# Designing a nanobody against a LytTR family transcriptional regulator

The target is a LytTR family transcriptional regulator from Periweissella, possibly a single domain of it.

Target sequence: MKITIEIDPSIPDLEVVLRTPQFNEQVSELQNILQAFDANQVPELIAPITYIKDDTEYYFNNAEVLFFETDDRDVYAHTINDAYIVKQRLYELEQRLMPGFMRISKSALLNVHAVYGLTRTVTGATVGFQNSPKVAFVSRRYFKDLKERLEEERNL

Starting nanobody, numbered sequentially along the chain: QVQLQESGGGTVQPGGSLKLSCSAAPETFSRFFTMGWFRQAPGQEREFVAGIRRSGRTTYYADSVKGRFTISRDNAMNAVYLQMNSVKAEDTAVYYCAAFRSGPPGLSPENVAYWGQGTQVTVSS

In silico complex, binder last:
Amino acid sequence: MKITIEIDPSIPDLEVVLRTPQFNEQVSELQNILQAFDANQVPELIAPITYIKDDTEYYFNNAEVLFFETDDRDVYAHTINDAYIVKQRLYELEQRLMPGFMRISKSALLNVHAVYGLTRTVTGATVGFQNSPKVAFVSRRYFKDLKERLEEERNL
Amino acid sequence: QVQLQESGGGTVQPGGSLKLSCSAAPETFSRFFTMGWFRQAPGQEREFVAGIRRSGRTTYYADSVKGRFTISRDNAMNAVYLQMNSVKAEDTAVYYCAAFRSGPPGLSPENVAYWGQGTQVTVSS
Repeated sequence: MKITIEIDPSIPDLEVVLRTPQFNEQVSELQNILQAFDANQVPELIAPITYIKDDTEYYFNNAEVLFFETDDRDVYAHTINDAYIVKQRLYELEQRLMPGFMRISKSALLNVHAVYGLTRTVTGATVGFQNSPKVAFVSRRYFKDLKERLEEERNL
Repeated sequence: QVQLQESGGGTVQPGGSLKLSCSAAPETFSRFFTMGWFRQAPGQEREFVAGIRRSGRTTYYADSVKGRFTISRDNAMNAVYLQMNSVKAEDTAVYYCAAFRSGPPGLSPENVAYWGQGTQVTVSS
């Protein structure tokens, strides 16, 4: 990514121009960050998520998370082999991590880029992940939106 | 390979109590977000008994054991427990520890990623 700064005394305010050959998730994420900056919310959006297990703090990339889910009062981030507590509530994670993460039930937020398979069930659907026995459950309410989103990802 | 180790099986009289334990090596136990117990009587399919999530506060019970059995979890001790109270003859079975692929609604045998070897519980006078 190339970043240039042009100083132009003739413009009244800071102007940011995203020049891109195509609209994709990287561009969408940059747009969200810039909108939060303009709203004075950048610290909450760009601060790294801390992943906690057994009193140890971990600082791995958010892309390693397969899905988040609630368990009682806690929110857990599921990776291929493990689960970590996060400090954020599920709706805060949804706002921070969209569009790469998507709500799939009242209690779960899915990494759409981690999806390996989608299986219909009587109660909704299950999402499978590569190299993990874990599954995430998709409620009937969220299934159509998820399937449409996964089809959009395949066309990009 | 993942190894789930049950203990605490044996013979108990009707109305009595028994506590089952399940553990794994510490480096692998923390990977099991949802754990639970199934049982299998001779000639029967494995049936769900109880389940518990990582927090230790979210629990699930089969109707046949509600109010009599209590599942608990001690992540510091790397163990899951099944306290069996007021036992009945129909509780006689091999009890299997299970680590699930996910939490509910998938509390069926096909959603179990790893099984223990089983421990026999016999309720007899």

Nothing here is measured experimentally: all structures and binding effects are computational predictions.

## 1. S102W

Ser102, in the binder's CDR3, rests against target Val135 and Phe137. What is the expected binding outcome of S102W?

Prediction: Probably greatly diminished binding. The variant has no reliable bound position, which suggests that tryptophan is too bulky here. The starting design remains the current lead.

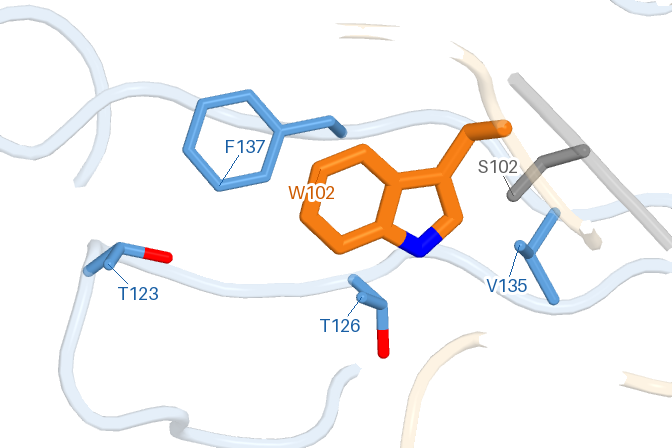
S102W near target Val135 and Phe137, with the old side chain in gray, the new one in orange and target residues in blue. Only one of the repeated predictions is pictured each time, with dashes for its possible hydrogen bonds; the text goes by what most predictions agree on, which may be fewer bonds.

## 2. F33I and R101E

Binder Phe33, in CDR1, lies against target Glu69, Asp71, Tyr76, His78 and Ala83. Binder Arg101, in CDR3, contacts target Pro133 and Val135, hydrogen-bonding to both backbones. If I introduce F33I and R101E, does binding go down?

Prediction: Yes, it drops, and no convincing complex emerges. Losing the broad aromatic ring or reversing the charge could each be responsible.

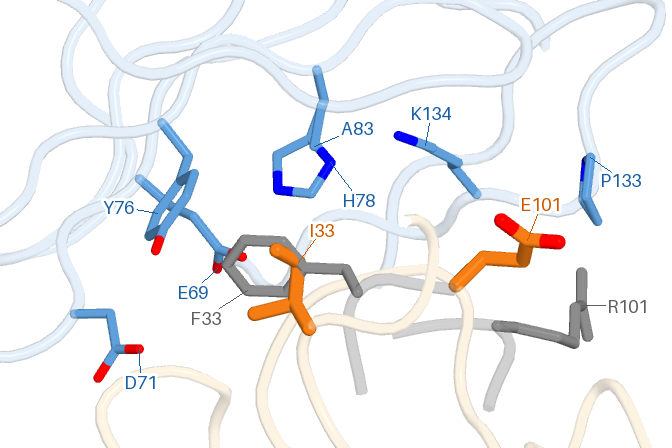
F33I and R101E, with target Glu69, Asp71, Tyr76, His78 and Pro133.

## 3. S55G

Binder Ser55, in CDR2, hydrogen-bonds to target Asp71 through both backbone and side chain. True or false: the S55G variant would outperform the current lead.

Prediction: False, it would badly underperform, and its placement is uncertain. Glycine removes the hydroxyl that suits Asp71 and may also loosen the loop.

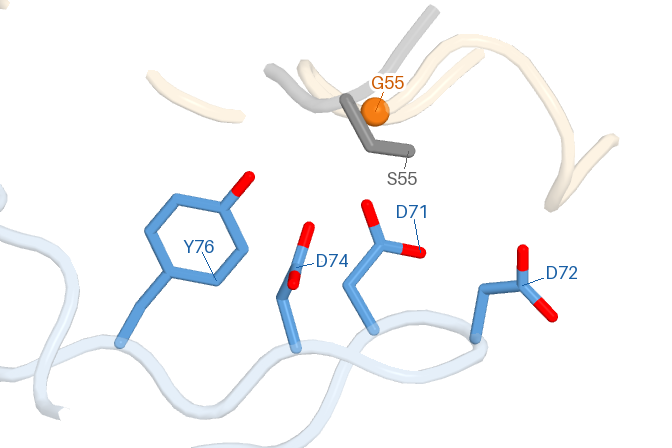
S55G beside target Asp71, Asp72, Asp74 and Tyr76.

## 4. R57K and S102N

Binder Arg57, in CDR2, forms salt bridges with target Asp72 and Asp74, while binder Ser102 meets target Val135 and Phe137. What is the expected outcome of R57K with S102N?

Prediction: Probably diminished binding, with no dependable docking arrangement. Lysine may span two aspartates less well than arginine, or asparagine may crowd position 102.

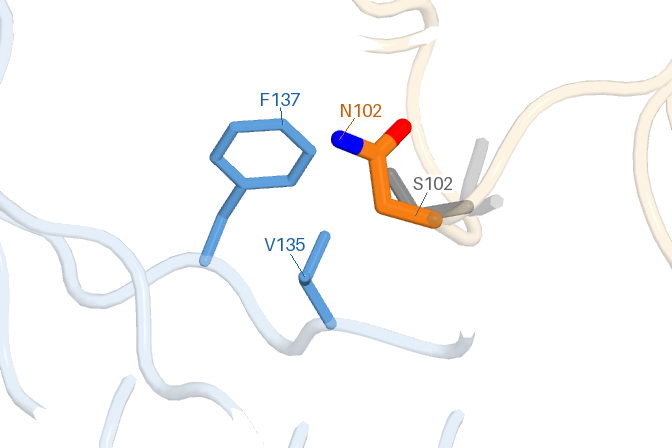
S102N with target Val135 and Phe137.

## 5. P105M and G106V

In the binder's CDR3, Pro105 sits against target Phe137, which Gly106 only grazes. If I introduce P105M and G106V, does binding go down?

Prediction: Yes, it drops sharply, and the complex cannot be modelled with confidence. Proline and glycine favor distinctive backbone shapes, so either replacement might distort the loop.

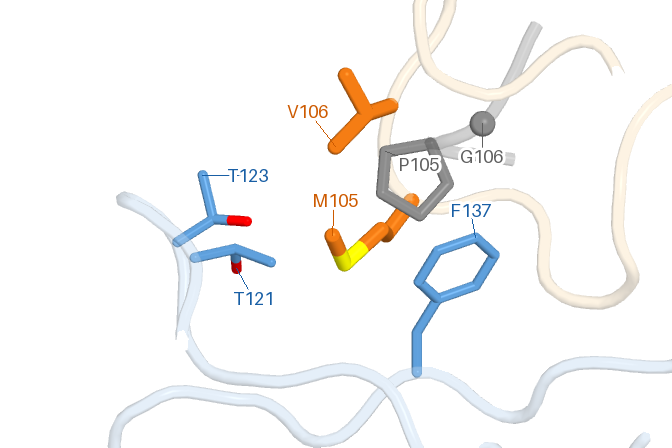
P105M and G106V near target Thr121, Thr123 and Phe137.

## 6. A113L

Binder Ala113, in CDR3, just reaches target Pro133. True or false: the A113L variant would outperform the current lead.

Prediction: True, it would outperform it by a wide margin, and it becomes the current lead. Leu113 packs against Pro133, the longer nonpolar side chain probably filling a gap beside the proline ring.

Elsewhere, the backbones of binder Ser30 and Arg54 gain hydrogen bonds to target Lys53 and Asp71, respectively, although Arg54 also nears the like charge of that lysine. Binder Phe33 loses contact with target Glu69, and binder Arg101 loses its backbone bond to target Val135.

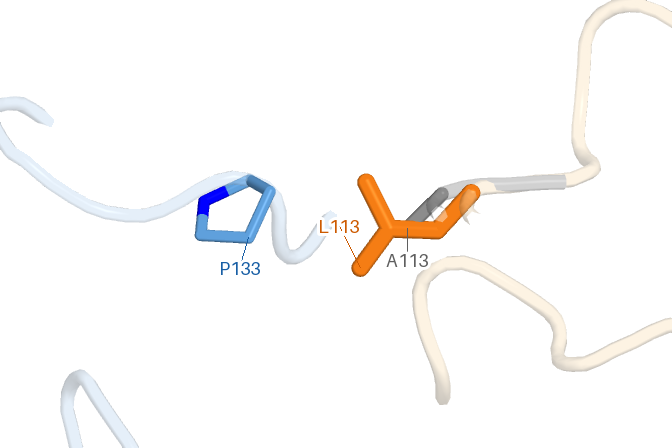
A113L beside target Pro133.

## 7. S102G and N111Y

In the current lead's CDR3, Ser102 rests on target Lys134, and Asn111 skims target Val135 and Phe137. What is the expected outcome of S102G with N111Y?

Prediction: Probably improved binding, and both substitutions are carried forward. Tyr111 settles against target Thr126 and Phe137, while Gly102 only brushes Val135 and Phe137. The ring plausibly covers more of these strand residues, but the gain cannot be assigned to either substitution alone.

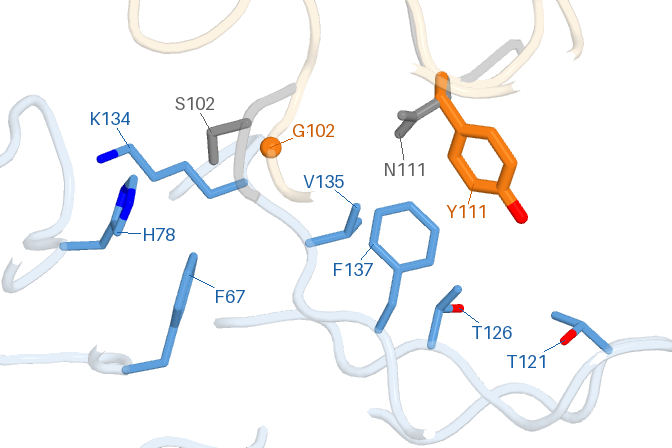
S102G and N111Y, with target Thr126, Lys134, Val135 and Phe137.

## 8. G106E

Binder Gly106 makes no persistent target contact in the current lead. If I introduce G106E, does binding go down?

Prediction: Yes, it drops. Glu106 reaches target Thr123, but binder Ser30 loses its bond to target Lys53, and binder Arg54 loses a salt bridge with target Asp82. The loop may need glycine's flexibility more than an extra contact.

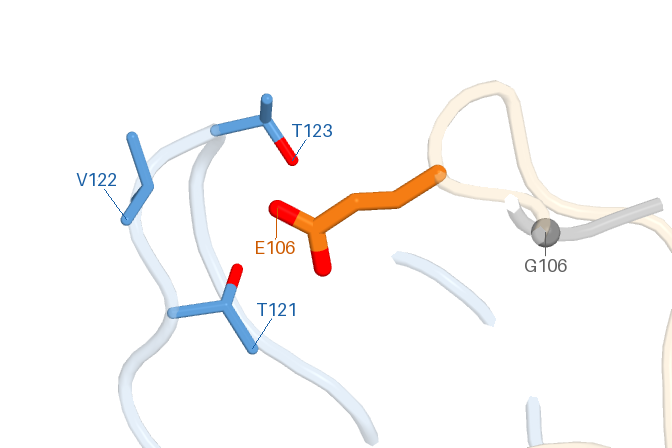
G106E near target Thr121, Val122 and Thr123.

## 9. R53I and G102L

Binder Arg53, in CDR2, forms a salt bridge with target Glu69, hydrogen-bonds to the Thr70 backbone and lies against Asp71. Binder Gly102 lightly touches target Val135 and Phe137. True or false: R53I with G102L would outperform the current lead.

Prediction: False, it would fall far behind, with no trustworthy bound structure. Isoleucine cannot make arginine's polar bonds, and leucine may overfill position 102. Either could explain the loss.

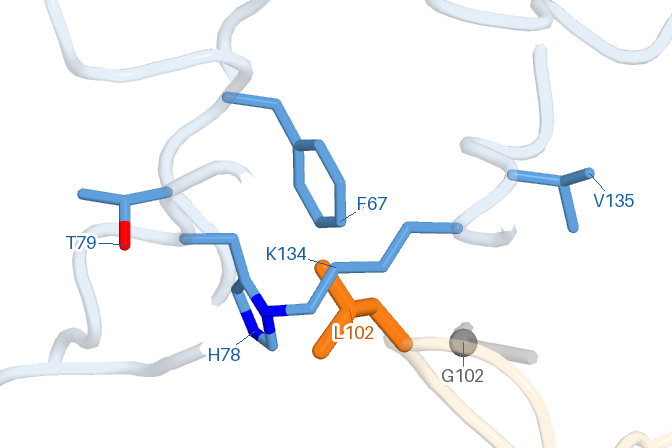
G102L, overlaid on the earlier design's pose, near target Phe67, His78, Lys134 and Val135.

## 10. R53K

Binder Arg53 still engages target Glu69, Thr70 and Asp71. What is the expected outcome of R53K?

Prediction: Probably improved binding, making this the current lead. Lysine preserves all three interactions, and binder Phe33 regains contact with target Glu69. Its smaller tip may supply the charge this acidic patch favors while leaving more room for the ring.

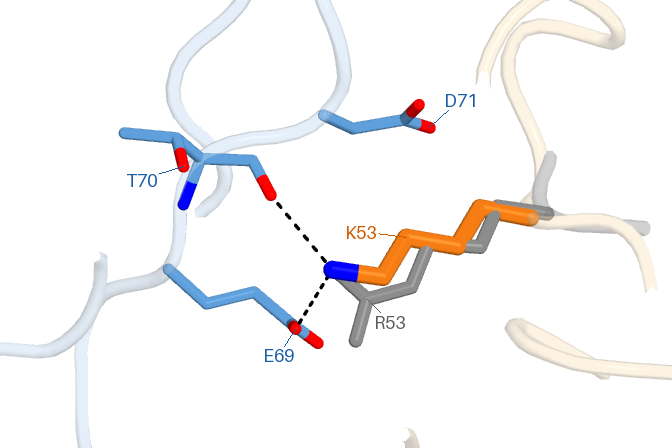
R53K with target Glu69, Thr70 and Asp71.

## 11. F33L and G106W

Binder Phe33 covers target Glu69, Asp71, Tyr76, His78 and Ala83, and binder Gly106 grazes target Phe137. If I introduce F33L and G106W, does binding go down?

Prediction: Yes, it drops. Leu33 retains only Tyr76 and His78, and Trp106 finds no lasting partner. Binder Arg31 and Phe32 gain contacts, but the links to target Lys53 and Asp82 disappear. Reduced coverage at 33 and added bulk at 106 are both plausible causes.

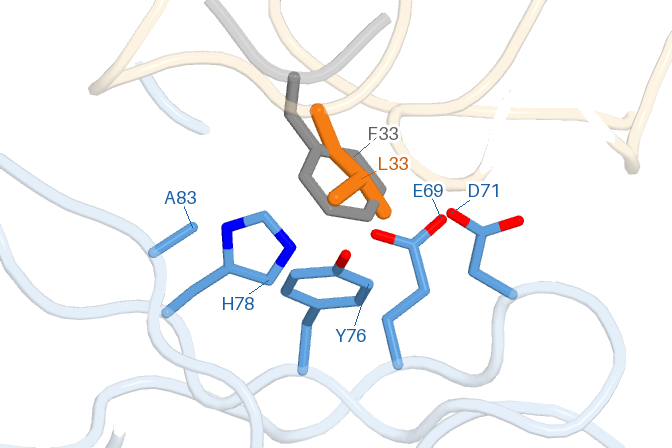
F33L among target Glu69, Asp71, Tyr76, His78 and Ala83.

## 12. G103D

Binder Gly103, in CDR3, makes slight contact with target Phe137. True or false: the G103D variant would outperform the current lead.

Prediction: False, it would underperform severely. Asp103 lands near target Glu69, which loses its salt bridge with binder Lys53 and its contact with binder Phe33. Repulsion between the two acids probably disrupts this cluster.

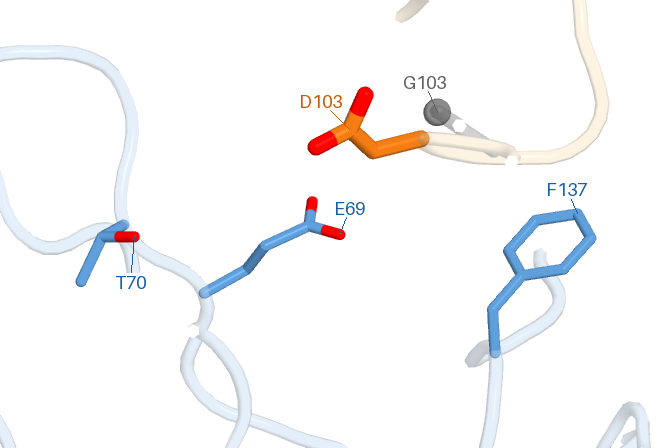
G103D near target Glu69, Thr70 and Phe137.

## 13. R101M

Binder Arg101 hydrogen-bonds to the backbone of target Pro133, and both pairs backbones with and leans on target Val135. What is the expected outcome of R101M?

Prediction: Probably much weaker binding. Met101 contacts target Pro133 and Lys134 but makes neither hydrogen bond. The backbone of binder Gly103 gains a bond to target Glu69, while the links to target Lys53 and Asp82 are lost. Arginine's polar tip likely helps position CDR3 in a way methionine cannot.

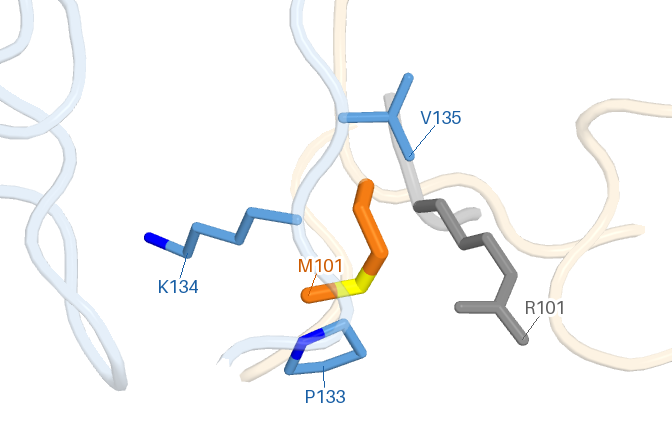
R101M beside target Pro133, Lys134 and Val135.

## 14. Y111D

Binder Tyr111 lies against target Thr126 and Phe137. If I introduce Y111D, does binding go down?

Prediction: Yes, it drops steeply. Asp111 scarcely reaches Phe137, and the links to target Lys53 and Asp82 again vanish. A short, charged side chain appears to be a poor replacement for a ring on this uncharged surface.

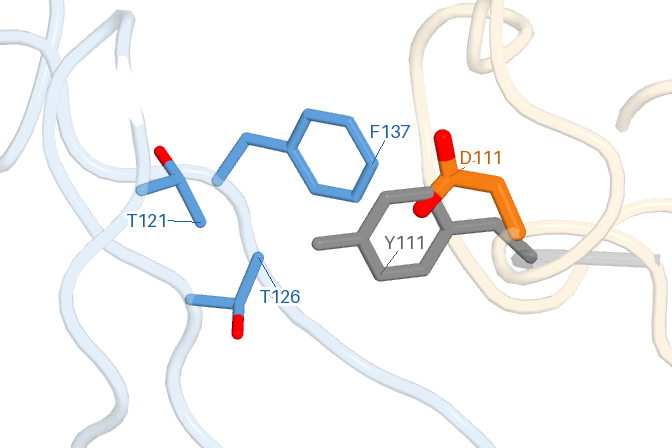
Y111D near target Thr121, Thr126 and Phe137.

## 15. S55Q and G106A

Binder Ser55 makes two hydrogen bonds to target Asp71, and binder Gly106 brushes target Phe137. True or false: S55Q with G106A would outperform the current lead.

Prediction: False, it would do far worse. Gln55 bonds to and rests on target Tyr76 instead, and Ala106 packs against Phe137. Binder Arg57, Thr58 and Arg101 lose bonds to target Asp74, Asp72 and Val135, respectively. Glutamine may be too long for serine's niche, though G106A could also contribute.

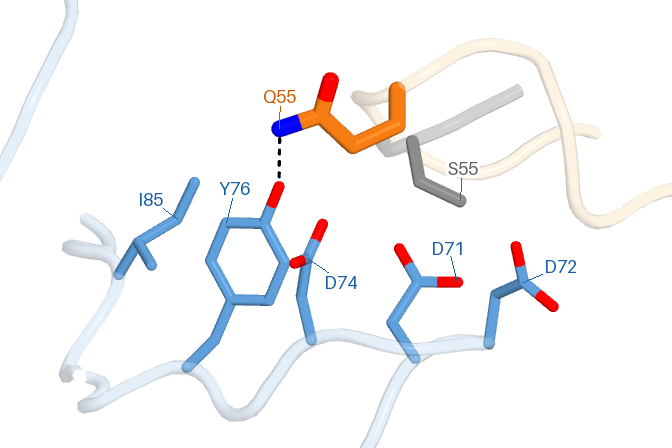
S55Q with target Asp71, Asp72, Asp74 and Tyr76.

## 16. K53R and G103S

Binder Lys53 engages target Glu69, Thr70 and Asp71, while binder Gly103 skims target Phe137. What is the expected outcome of K53R with G103S?

Prediction: Probably diminished binding. Arg53 keeps lysine's contacts and Ser103 hydrogen-bonds to Glu69, but binder Phe33 loses touch with that glutamate. Undoing the favorable R53K could account for the decline, so serine's own effect is unclear.

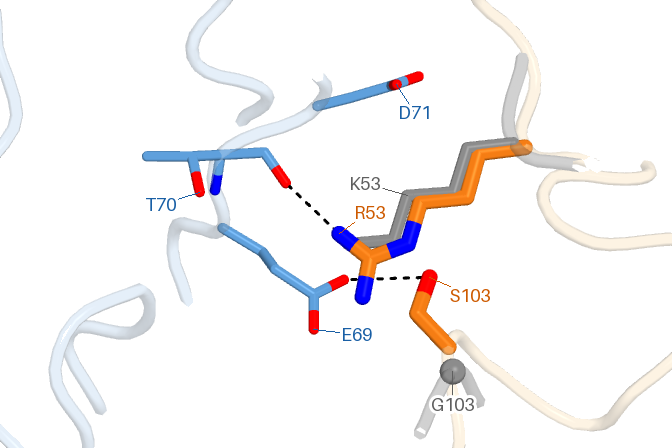
K53R and G103S beside target Glu69, Thr70 and Asp71.

## 17. R101L

Binder Arg101 holds the backbones of target Pro133 and Val135 through hydrogen bonds. If I introduce R101L, does binding go down?

Prediction: Yes, it drops substantially. Like methionine, leucine contacts target Pro133 and Lys134 without either bond. Binder Gly103 and Tyr111 gain hydrogen bonds to target Glu69 and Thr126, respectively, but the links to target Lys53 and Asp82 break. Nonpolar contact alone seems insufficient here.

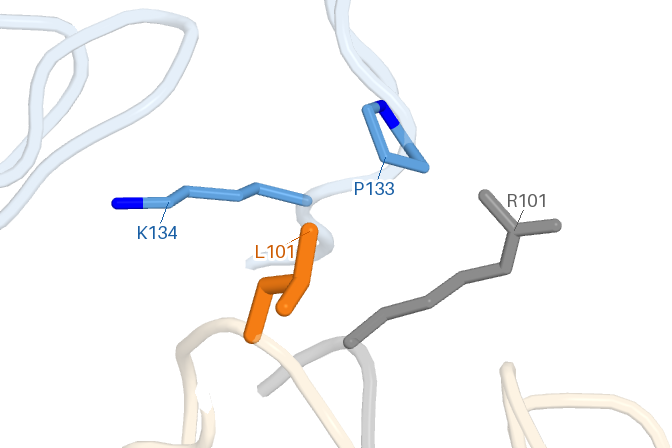
R101L with target Pro133 and Lys134, the old binder overlaid on the new pose.

## Which design comes out best?

Design 10 is the best overall, carrying R53K, S102G, N111Y and A113L. Its modelled interface is confident, and it is predicted to bind far better than the starting nanobody.

Final sequence: QVQLQESGGGTVQPGGSLKLSCSAAPETFSRFFTMGWFRQAPGQEREFVAGIKRSGRTTYYADSVKGRFTISRDNAMNAVYLQMNSVKAEDTAVYYCAAFRGGPPGLSPEYVLYWGQGTQVTVSS

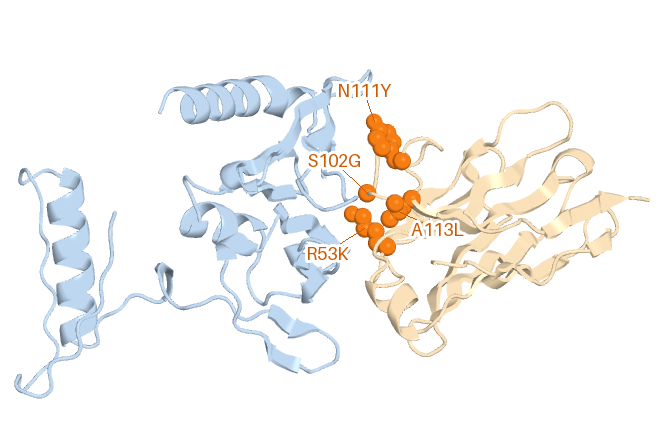
The final complex, with the target in pale blue, the binder in pale orange and side chains that differ from the start as orange spheres.

## What does this target want from a binder?

The predictions favor positive and hydrogen-bonding side chains facing the target's acidic residues. Binder Lys53 pairs with target Glu69, where it does better than arginine. Binder Arg54 pairs with target Asp82, and Arg57 with Asp72 and Asp74. Short hydroxyl side chains at binder positions 55 and 58 bond to target Asp71. Nearby, binder Phe33 provides a broad ring over target Tyr76 and His78, although it is never changed alone.

In CDR3, the predictions favor Arg101 for hydrogen bonding to the target backbone, an aromatic Tyr111 against target Thr126 and Phe137, and a nonpolar Leu113 on target Pro133. Binder Pro105 adds packing against target Thr123 and Phe137.

They argue against bulk at binder position 102, acids at 103, 106 or 111, nonpolar replacements for Arg101, and loss of the serine at 55. Keeping glycine at 103 and 106 looks safest, since the contacts gained by larger residues there never come with better predicted binding.